The starting design is a 116-residue nanobody (VHH) that has no well-defined position on its target, the UDP-N-acetylglucosamine transferase subunit ALG13 from Myxobolidae. All structures and outcomes described here are computed, and none has been measured. Residues are numbered sequentially along each chain, not by an antibody scheme.

Target sequence: MIKSIFLTVGTTSFPELINAASSKKFCKMLKEMGIEEVTMQYGNGKTPNPHYYKSNDIKLNIFDFKNSITDDIQNCDIVICHAGSGSILEGLKHCKKLLVVINESLMNNHQIELAEKLASEEYLINCTIRNIQERFNEVFHNKLRQYHEVCDSKLGLYLTDYIKDISNSEHN

Starting design: EVQLVESGGGLVQAGGSLRLSCAASGSISSSQAVGWYRQAPGKQRVVVASIFHTGYKFYSNSVKGRFTISRDNAKNTVYLQMNSLKPEDTAVYYCWLLTEYLRNYWGQGTQVTVSS

In silico complex, binder last:
Amino acid sequence: MIKSIFLTVGTTSFPELINAASSKKFCKMLKEMGIEEVTMQYGNGKTPNPHYYKSNDIKLNIFDFKNSITDDIQNCDIVICHAGSGSILEGLKHCKKLLVVINESLMNNHQIELAEKLASEEYLINCTIRNIQERFNEVFHNKLRQYHEVCDSKLGLYLTDYIKDISNSEHN
Amino acid sequence: EVQLVESGGGLVQAGGSLRLSCAASGSISSSQAVGWYRQAPGKQRVVVASIFHTGYKFYSNSVKGRFTISRDNAKNTVYLQMNSLKPEDTAVYYCWLLTEYLRNYWGQGTQVTVSS
């Protein structure tokens, strides 16, 4: 059964995502879909409001920063993350169902291009805040391609180089 | 091993109705979710509607209010009632089942064509 989510914004601030994921509508949807636990890394933003997690009897764990998030990623069924290249690669390396949320107001077009490219190759589902609930259902239902670090070391290097190329073109 | 067999597709005029059926060879009542996807020519397969083990029903925004998903657990059958059909509903419709062990099963698909 799919029961647990890890949501992360890395070390950055993405208050629109934290607020959307803490909303009455989103928490009610999570309960209706059988989600029992959410761990939320809010980074450099304000702490999430736990009210609707409590009222829907969903366990909420929150933190700003950790030395390692590997256990949080490994122990969940679905990862929701911002479109940071590090967060995307980490989710792929652990073969998680990955929903990548684009911050159209705070991120450059190259991060959008990366998320769209990987989504077109069926490694992840991308979304915006406006459609996060519908796209979360698609992540829950969709069969995504899996990336295996041990078996796909050449693909891992390719994806890392692709991410670096997008970041470097941003500085030109 | 779950087998899914769709029926009820066909050609219909815009504004018309169709009812899709999906017979499962195994129990659907213990599944994580059951539902319907569709794939239009040149597009990706997308969810149309689903029923979760909790009884929660999901509808995509494009079909909300026009389509109704239901199930009959005694018959191991899932239905999709499609009303007020539009040309953009033209697609191959696939039955889908996700087991409690997170194994995916797909039907072979049934064509729905909506003419203007």

Under Ser50→Arg + Thr54→Glu, the predicted affinity moves downward. Both mutations replace small hydroxyl side chains in the binder's CDR2 with long, charged ones. Neither design settles on the target, so there are no reliable contacts to explain the drop. The starting design is retained.

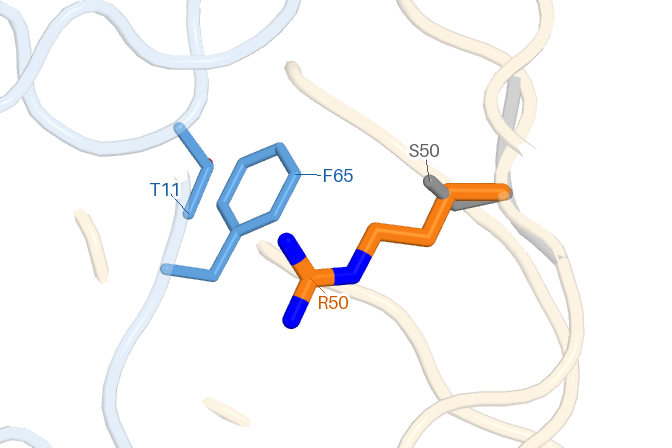
Ser50→Arg near target Thr11 and Phe65, with the old binder laid onto the new pose (old side chains are gray, new ones orange and target residues blue in all close-ups). Only one of the repeated predictions is pictured each time, with dashes for its possible hydrogen bonds; the text follows the consensus of the predictions, so the two can differ.

With Phe58→Trp + Leu102→Ala, the modelled interface becomes much stronger. The binder now takes up a defined position, with Trp58 in CDR2 lying against the target's helical Glu134 and Asn137, and Ala102 in CDR3 against the target's Met1. The larger ring may add useful surface, or the smaller alanine may let CDR3 approach the target's N-terminus, but this pair cannot separate the two effects. Both mutations are carried forward.

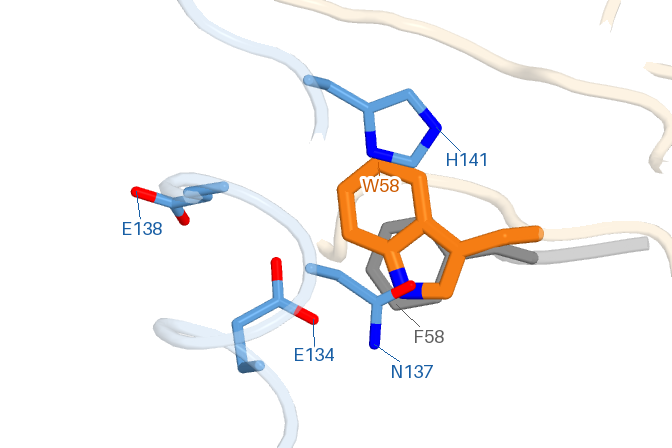
Phe58→Trp with target Glu134, Asn137, Glu138 and His141.

The Thr54→Asp change is predicted to hurt badly. In the best design so far, Thr54 in CDR2 rests on the target's Glu32 and hydrogen-bonds to its backbone. With aspartate, the binder has no dependable placement. A likely reason is that the carboxylate brings negative charge next to a glutamate and cannot donate a hydrogen bond as the hydroxyl can. Thr54 stays.

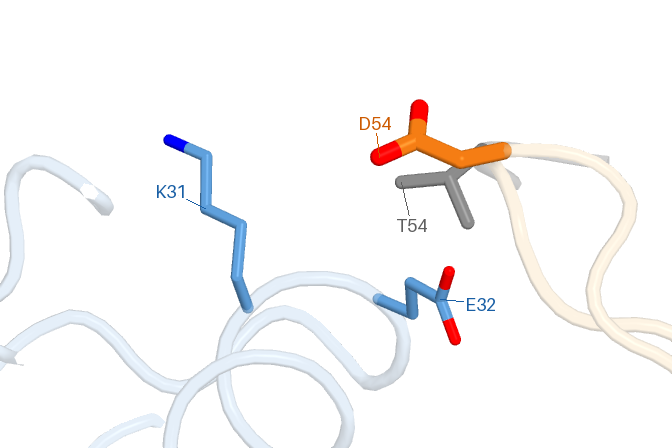
Thr54→Asp with target Lys31 and Glu32.

The His53→Met + Tyr56→Asn + Trp58→His variant is computed to bind far worse than the best design so far. Before the change, these CDR2 residues cover three parts of the target: His53 lies on Met1, Tyr56 on Glu32 and Met33, and Trp58 on Glu134 and Asn137. Afterwards the binding geometry is unresolved. Shrinking two large aromatic side chains plausibly removes too much packing, although no single mutation can be blamed. None is kept.

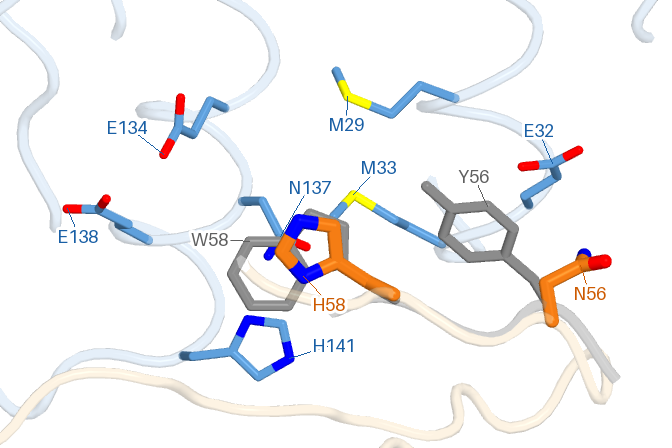
Trp58→His and Tyr56→Asn with target Met29, Glu32, Met33, Glu134, Asn137, Glu138 and His141.

Gln32→Glu + Trp58→Phe is likely a major setback for predicted binding. The binder's Gln32, in CDR1, normally contacts target Met1 and Ile2 and hydrogen-bonds to the backbone of Ile2 and Met33. Glutamate has nearly the same shape, but it lacks the amide's donor group and carries a charge. The variant has no settled pose and is dropped, though the smaller ring at position 58 may share responsibility.

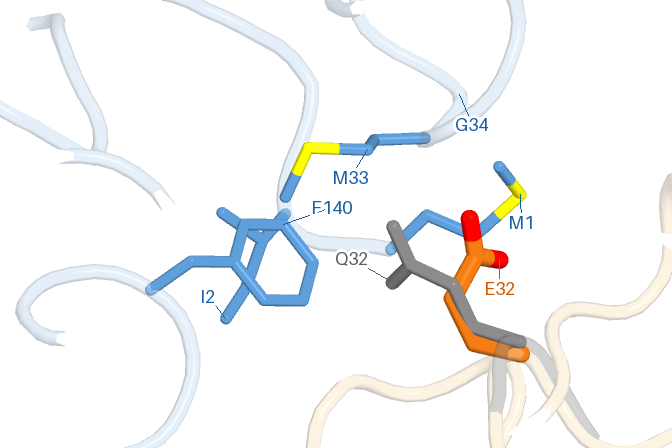
Binder Gln32→Glu with target Met1, Ile2, Met33, Gly34 and Phe140, the variant being laid onto the earlier design's pose.

For Tyr101→Arg, the computed verdict is an equivalent binder. This CDR3 position only grazes the target's Met1 with either side chain. Exchanging an aromatic ring for a positive charge has little effect, which suggests that the position is peripheral. Tyr101 is retained.

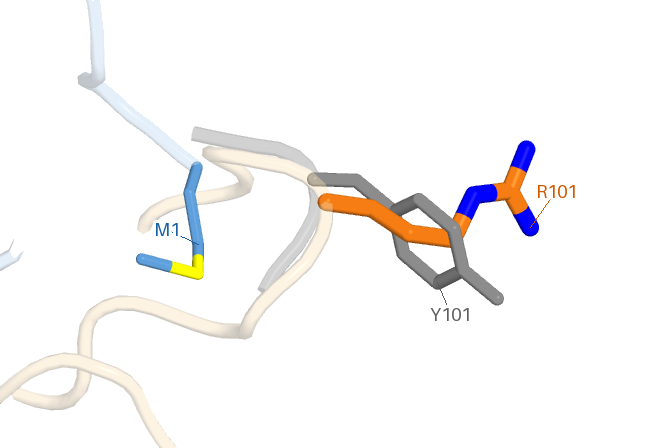
Tyr101→Arg with target Met1.

Under Tyr56→Ser + Tyr101→Met, the predicted affinity falls sharply. The binder no longer docks in a defined way. Serine is too short to replace the ring of Tyr56 over target Glu32 and Met33, whereas Tyr101 has only a marginal contact with Met1 to lose. Since position 101 has already accepted arginine, position 56 is the more probable cause. The variant is set aside.

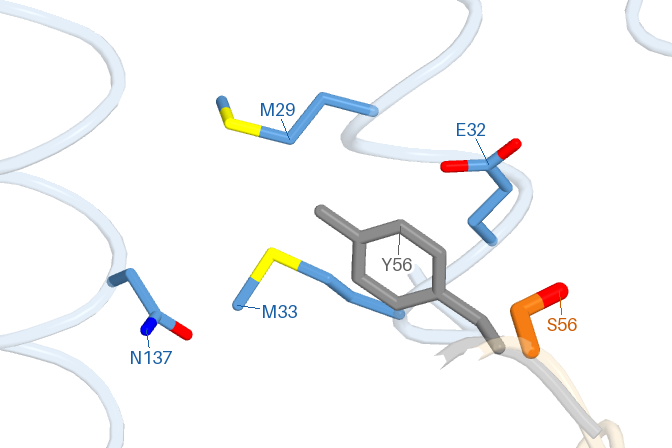
Tyr56→Ser with target Met29, Glu32, Met33 and Asn137.

With Gln32→Val, the modelled interface becomes much weaker. This single mutation in CDR1 is enough to leave the binder without a reliable position. Valine is shorter than glutamine and has no polar group to bond with the backbone of target Ile2 and Met33. Together with the glutamate variant, this suggests that the site needs both the reach and the neutral amide of Gln32, which stays.

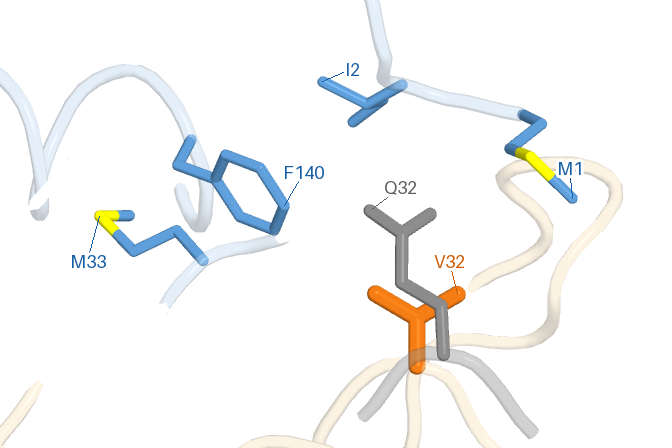
Binder Gln32→Val with target Met1, Ile2, Met33 and Phe140.

The Trp58→Thr change seems to help predicted binding. Threonine gives up the contact with target Glu134, but it still lies against Asn137 and adds a hydrogen bond to it. The binder's Tyr56 also gains packing on target Met29. A small hydroxyl side chain suits the asparagine's amide, and removing the bulky indole may let CDR2 settle more closely. Thr58 is carried forward.

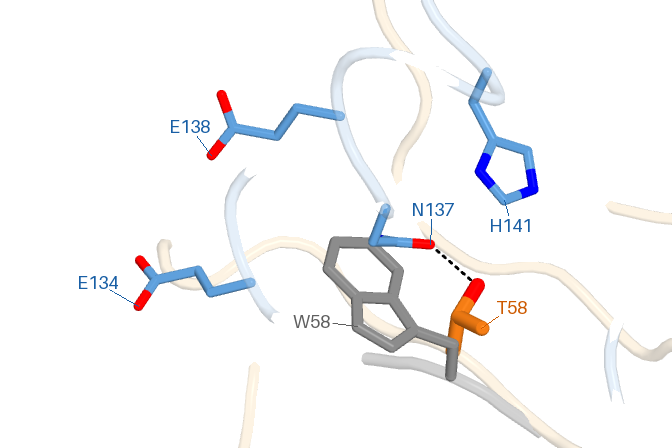
Trp58→Thr with target Glu134, Asn137, Glu138 and His141.

The Phe52→Trp + Thr58→Ile variant is expected to be a far worse binder than the best design so far. Phe52 in CDR2 sits against target Met33, Phe140 and His141, a largely hydrophobic patch where tryptophan may be too big. Isoleucine, meanwhile, cannot make the hydrogen bond that Thr58 forms with target Asn137. Either change could account for the loss of a defined pose, and neither is kept.

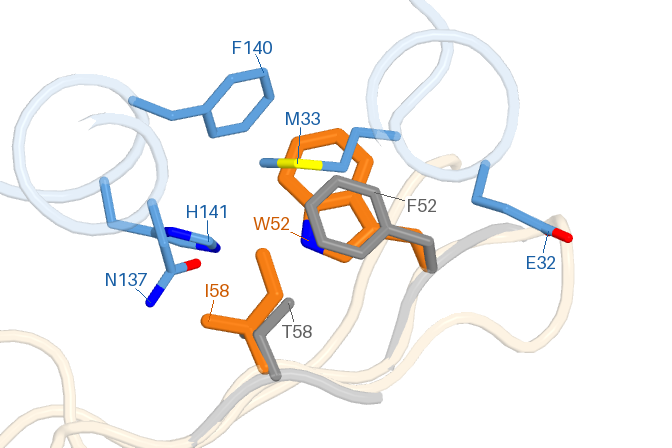
Phe52→Trp and Thr58→Ile with target Glu32, Met33, Asn137, Phe140 and His141, the variant being laid onto the earlier design's pose.

His53→Arg + Thr54→Ser + Thr58→Phe is likely an improvement in predicted binding. Position 53 remains marginal, going from glancing contacts with target Met1, Glu32 and Gly34 to one with Met1 alone. Ser54 keeps the packing and backbone hydrogen bond at target Glu32, though not the bond that Thr54 had formed to its side chain. Phe58 spans target Asn137 and His141, and the hydrogen bond to Asn137 passes from Thr58 to the binder's Tyr56.

The binder thus appears to gain aromatic packing while keeping a polar partner for Asn137, although the credit cannot be assigned to one mutation. The return of Phe58 also points to Gln32→Glu as the problem in that earlier pair. All three mutations are carried forward.

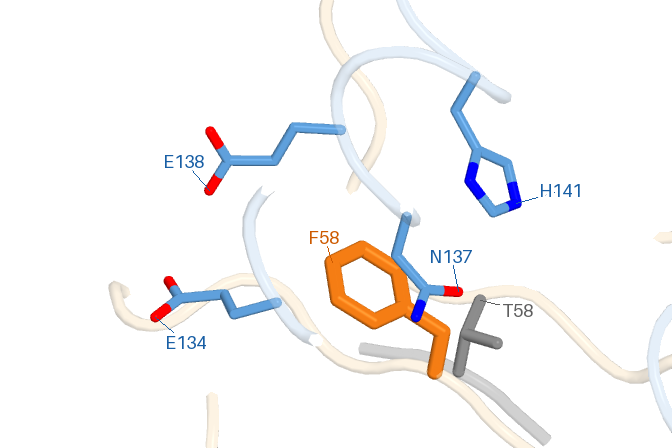
Thr58→Phe with target Glu134, Asn137, Glu138 and His141.

For Gln32→Ile + Ser54→Lys + Leu98→Phe, the computed verdict is a severely impaired binder. The nanobody moves to a different pose. It loses the bonds from Gln32 to the target's Ile2 and Met33 backbone, the bond from Ser54 to target Glu32, and the packing of Leu98 in CDR3 on target Ile2 and Phe140. Instead, Ile32 meets target Glu104 and Leu106, Phe98 meets target Ile102 and Ile112, and Lys54 brushes target Ser105. Removing several anchors at once probably releases the binder from its site, and the variant is dropped.

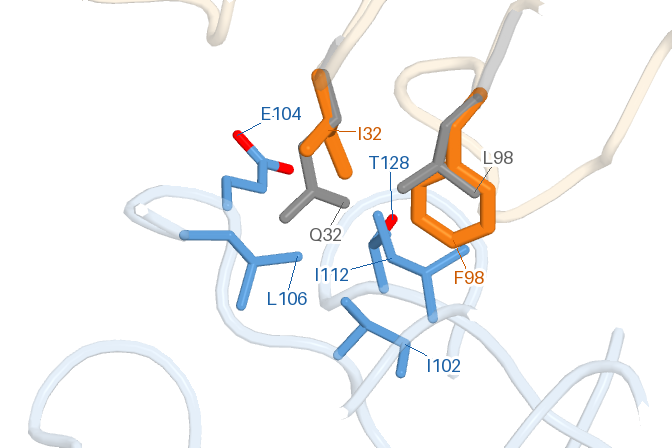
Binder Gln32→Ile and Leu98→Phe with target Ile102, Glu104, Leu106, Ile112 and Thr128, the old binder being laid onto the new pose.

Under Ser50→Asp + Phe52→Val, the predicted affinity moves steeply downward. Both original residues engage the target's His141: Ser50 packs against it and hydrogen-bonds to it, while Phe52 bridges it with Met33 and Phe140. The variant finds no clear placement. Valine probably underfills this patch, and aspartate may put a charge where a small neutral group fits better. Ser50 and Phe52 stay.

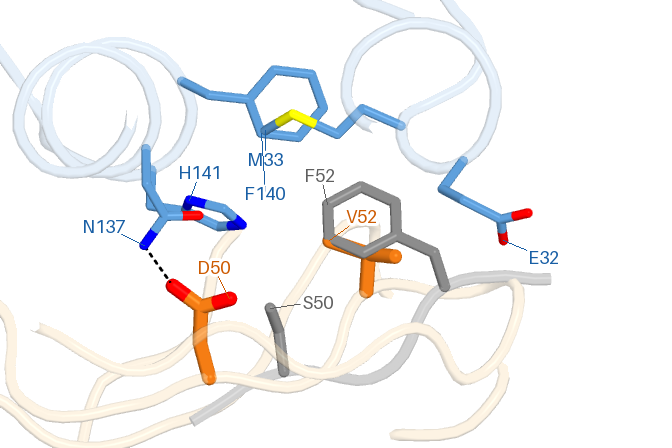
Phe52→Val and Ser50→Asp with target Glu32, Met33, Asn137, Phe140 and His141.

With Phe58→Tyr, the modelled interface becomes neither stronger nor weaker. Both rings lie against target Asn137 and His141, and the added hydroxyl makes no new hydrogen bond. The ring itself appears to supply the useful contact. Phe58 is retained.

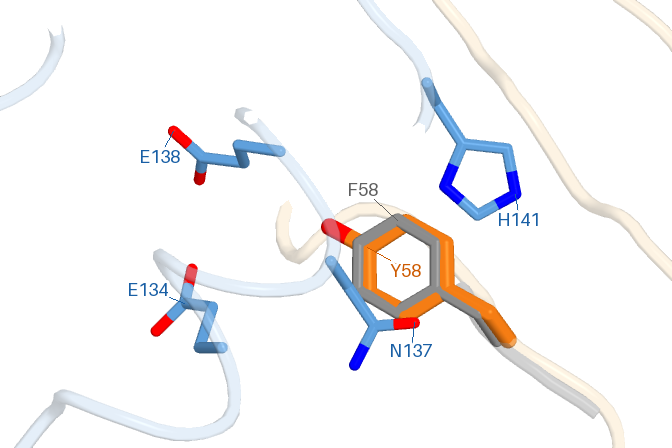
Phe58→Tyr with target Glu134, Asn137, Glu138 and His141.

The Ser54→His + Tyr56→His + Ala102→Leu change is predicted to hurt considerably, even though the binder stays at the same site. His56 preserves the contacts of Tyr56 with target Met29, Glu32, Met33 and Asn137. His54 lies on target Glu32 and Gly34 and bonds to Glu32 through its own backbone, as does the binder's Gly55. Leu102 leaves target Met1 for Ile2 and Lys97.

Elsewhere, the binder's Gln32 loses its packing on Met1 and its bond to the Ile2 backbone, and framework Tyr37 loses its packing on target His141. New contacts from Gln32 to target Phe140 and from the binder's Glu100 to Met1 evidently do not compensate. The bulkier leucine may displace the target's N-terminus, which would fit the earlier gain with Ala102, but no variant tests this alone. The mutations are not kept.

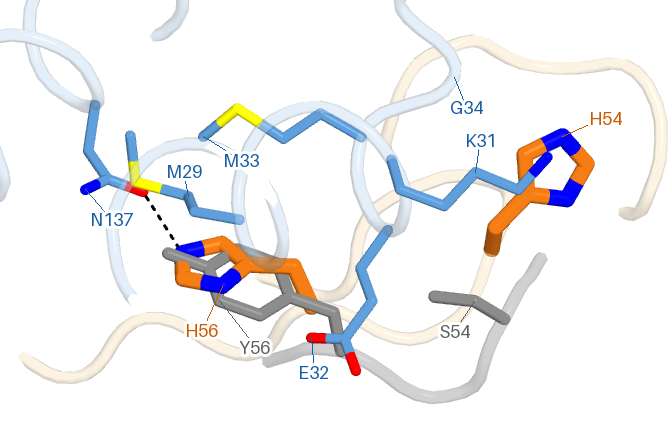
Tyr56→His and Ser54→His with target Met29, Lys31, Glu32, Met33, Gly34 and Asn137.

The best design overall is the one produced by His53→Arg + Thr54→Ser + Thr58→Phe. It has a well-defined modelled interface and is predicted to bind far better than the starting design. Because position 58 returns to phenylalanine, its only net changes are His53→Arg, Thr54→Ser and Leu102→Ala.

Final design: EVQLVESGGGLVQAGGSLRLSCAASGSISSSQAVGWYRQAPGKQRVVVASIFRSGYKFYSNSVKGRFTISRDNAKNTVYLQMNSLKPEDTAVYYCWLLTEYARNYWGQGTQVTVSS

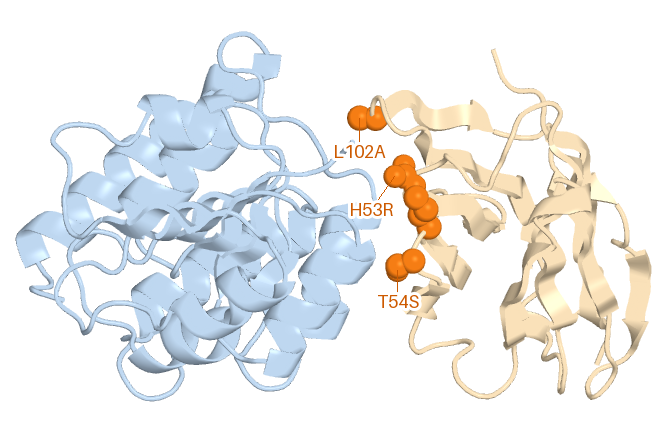
The whole final complex, with the target in pale blue, the binder in pale orange and the side chains that differ from the start as orange spheres.

Against this target, the predictions favor a binder that spans the N-terminus and the two helices bearing Met29 to Met33 and Glu134 to His141. At the N-terminus they favor Gln32, whose amide bonds to the target backbone, along with Leu98 against target Ile2 and Phe140 and a small Ala102 beside Met1, where Glu100 adds a backbone hydrogen bond. Target His141 is a hub, surrounded by the binder's Tyr37, Val47, Ser50, Phe52, Phe58 and Trp96. Framework Gln44 and Asn61 add hydrogen bonds to target Glu122 and Glu134, though these positions are untested.

In CDR2, the predictions favor small hydroxyl side chains at positions 50 and 54, phenylalanine at 52 and tyrosine at 56. Position 58 is more accommodating, accepting phenylalanine or tyrosine for packing, or threonine for a hydrogen bond to target Asn137. Positions 53 and 101 lie at the edge and tolerate arginine. The clearest things to avoid are replacing the amide of Gln32 and placing an acid at position 54, next to target Glu32. Resizing Phe52, shrinking Tyr56 and enlarging Ala102 also look unfavorable, but that evidence comes only from combined mutations.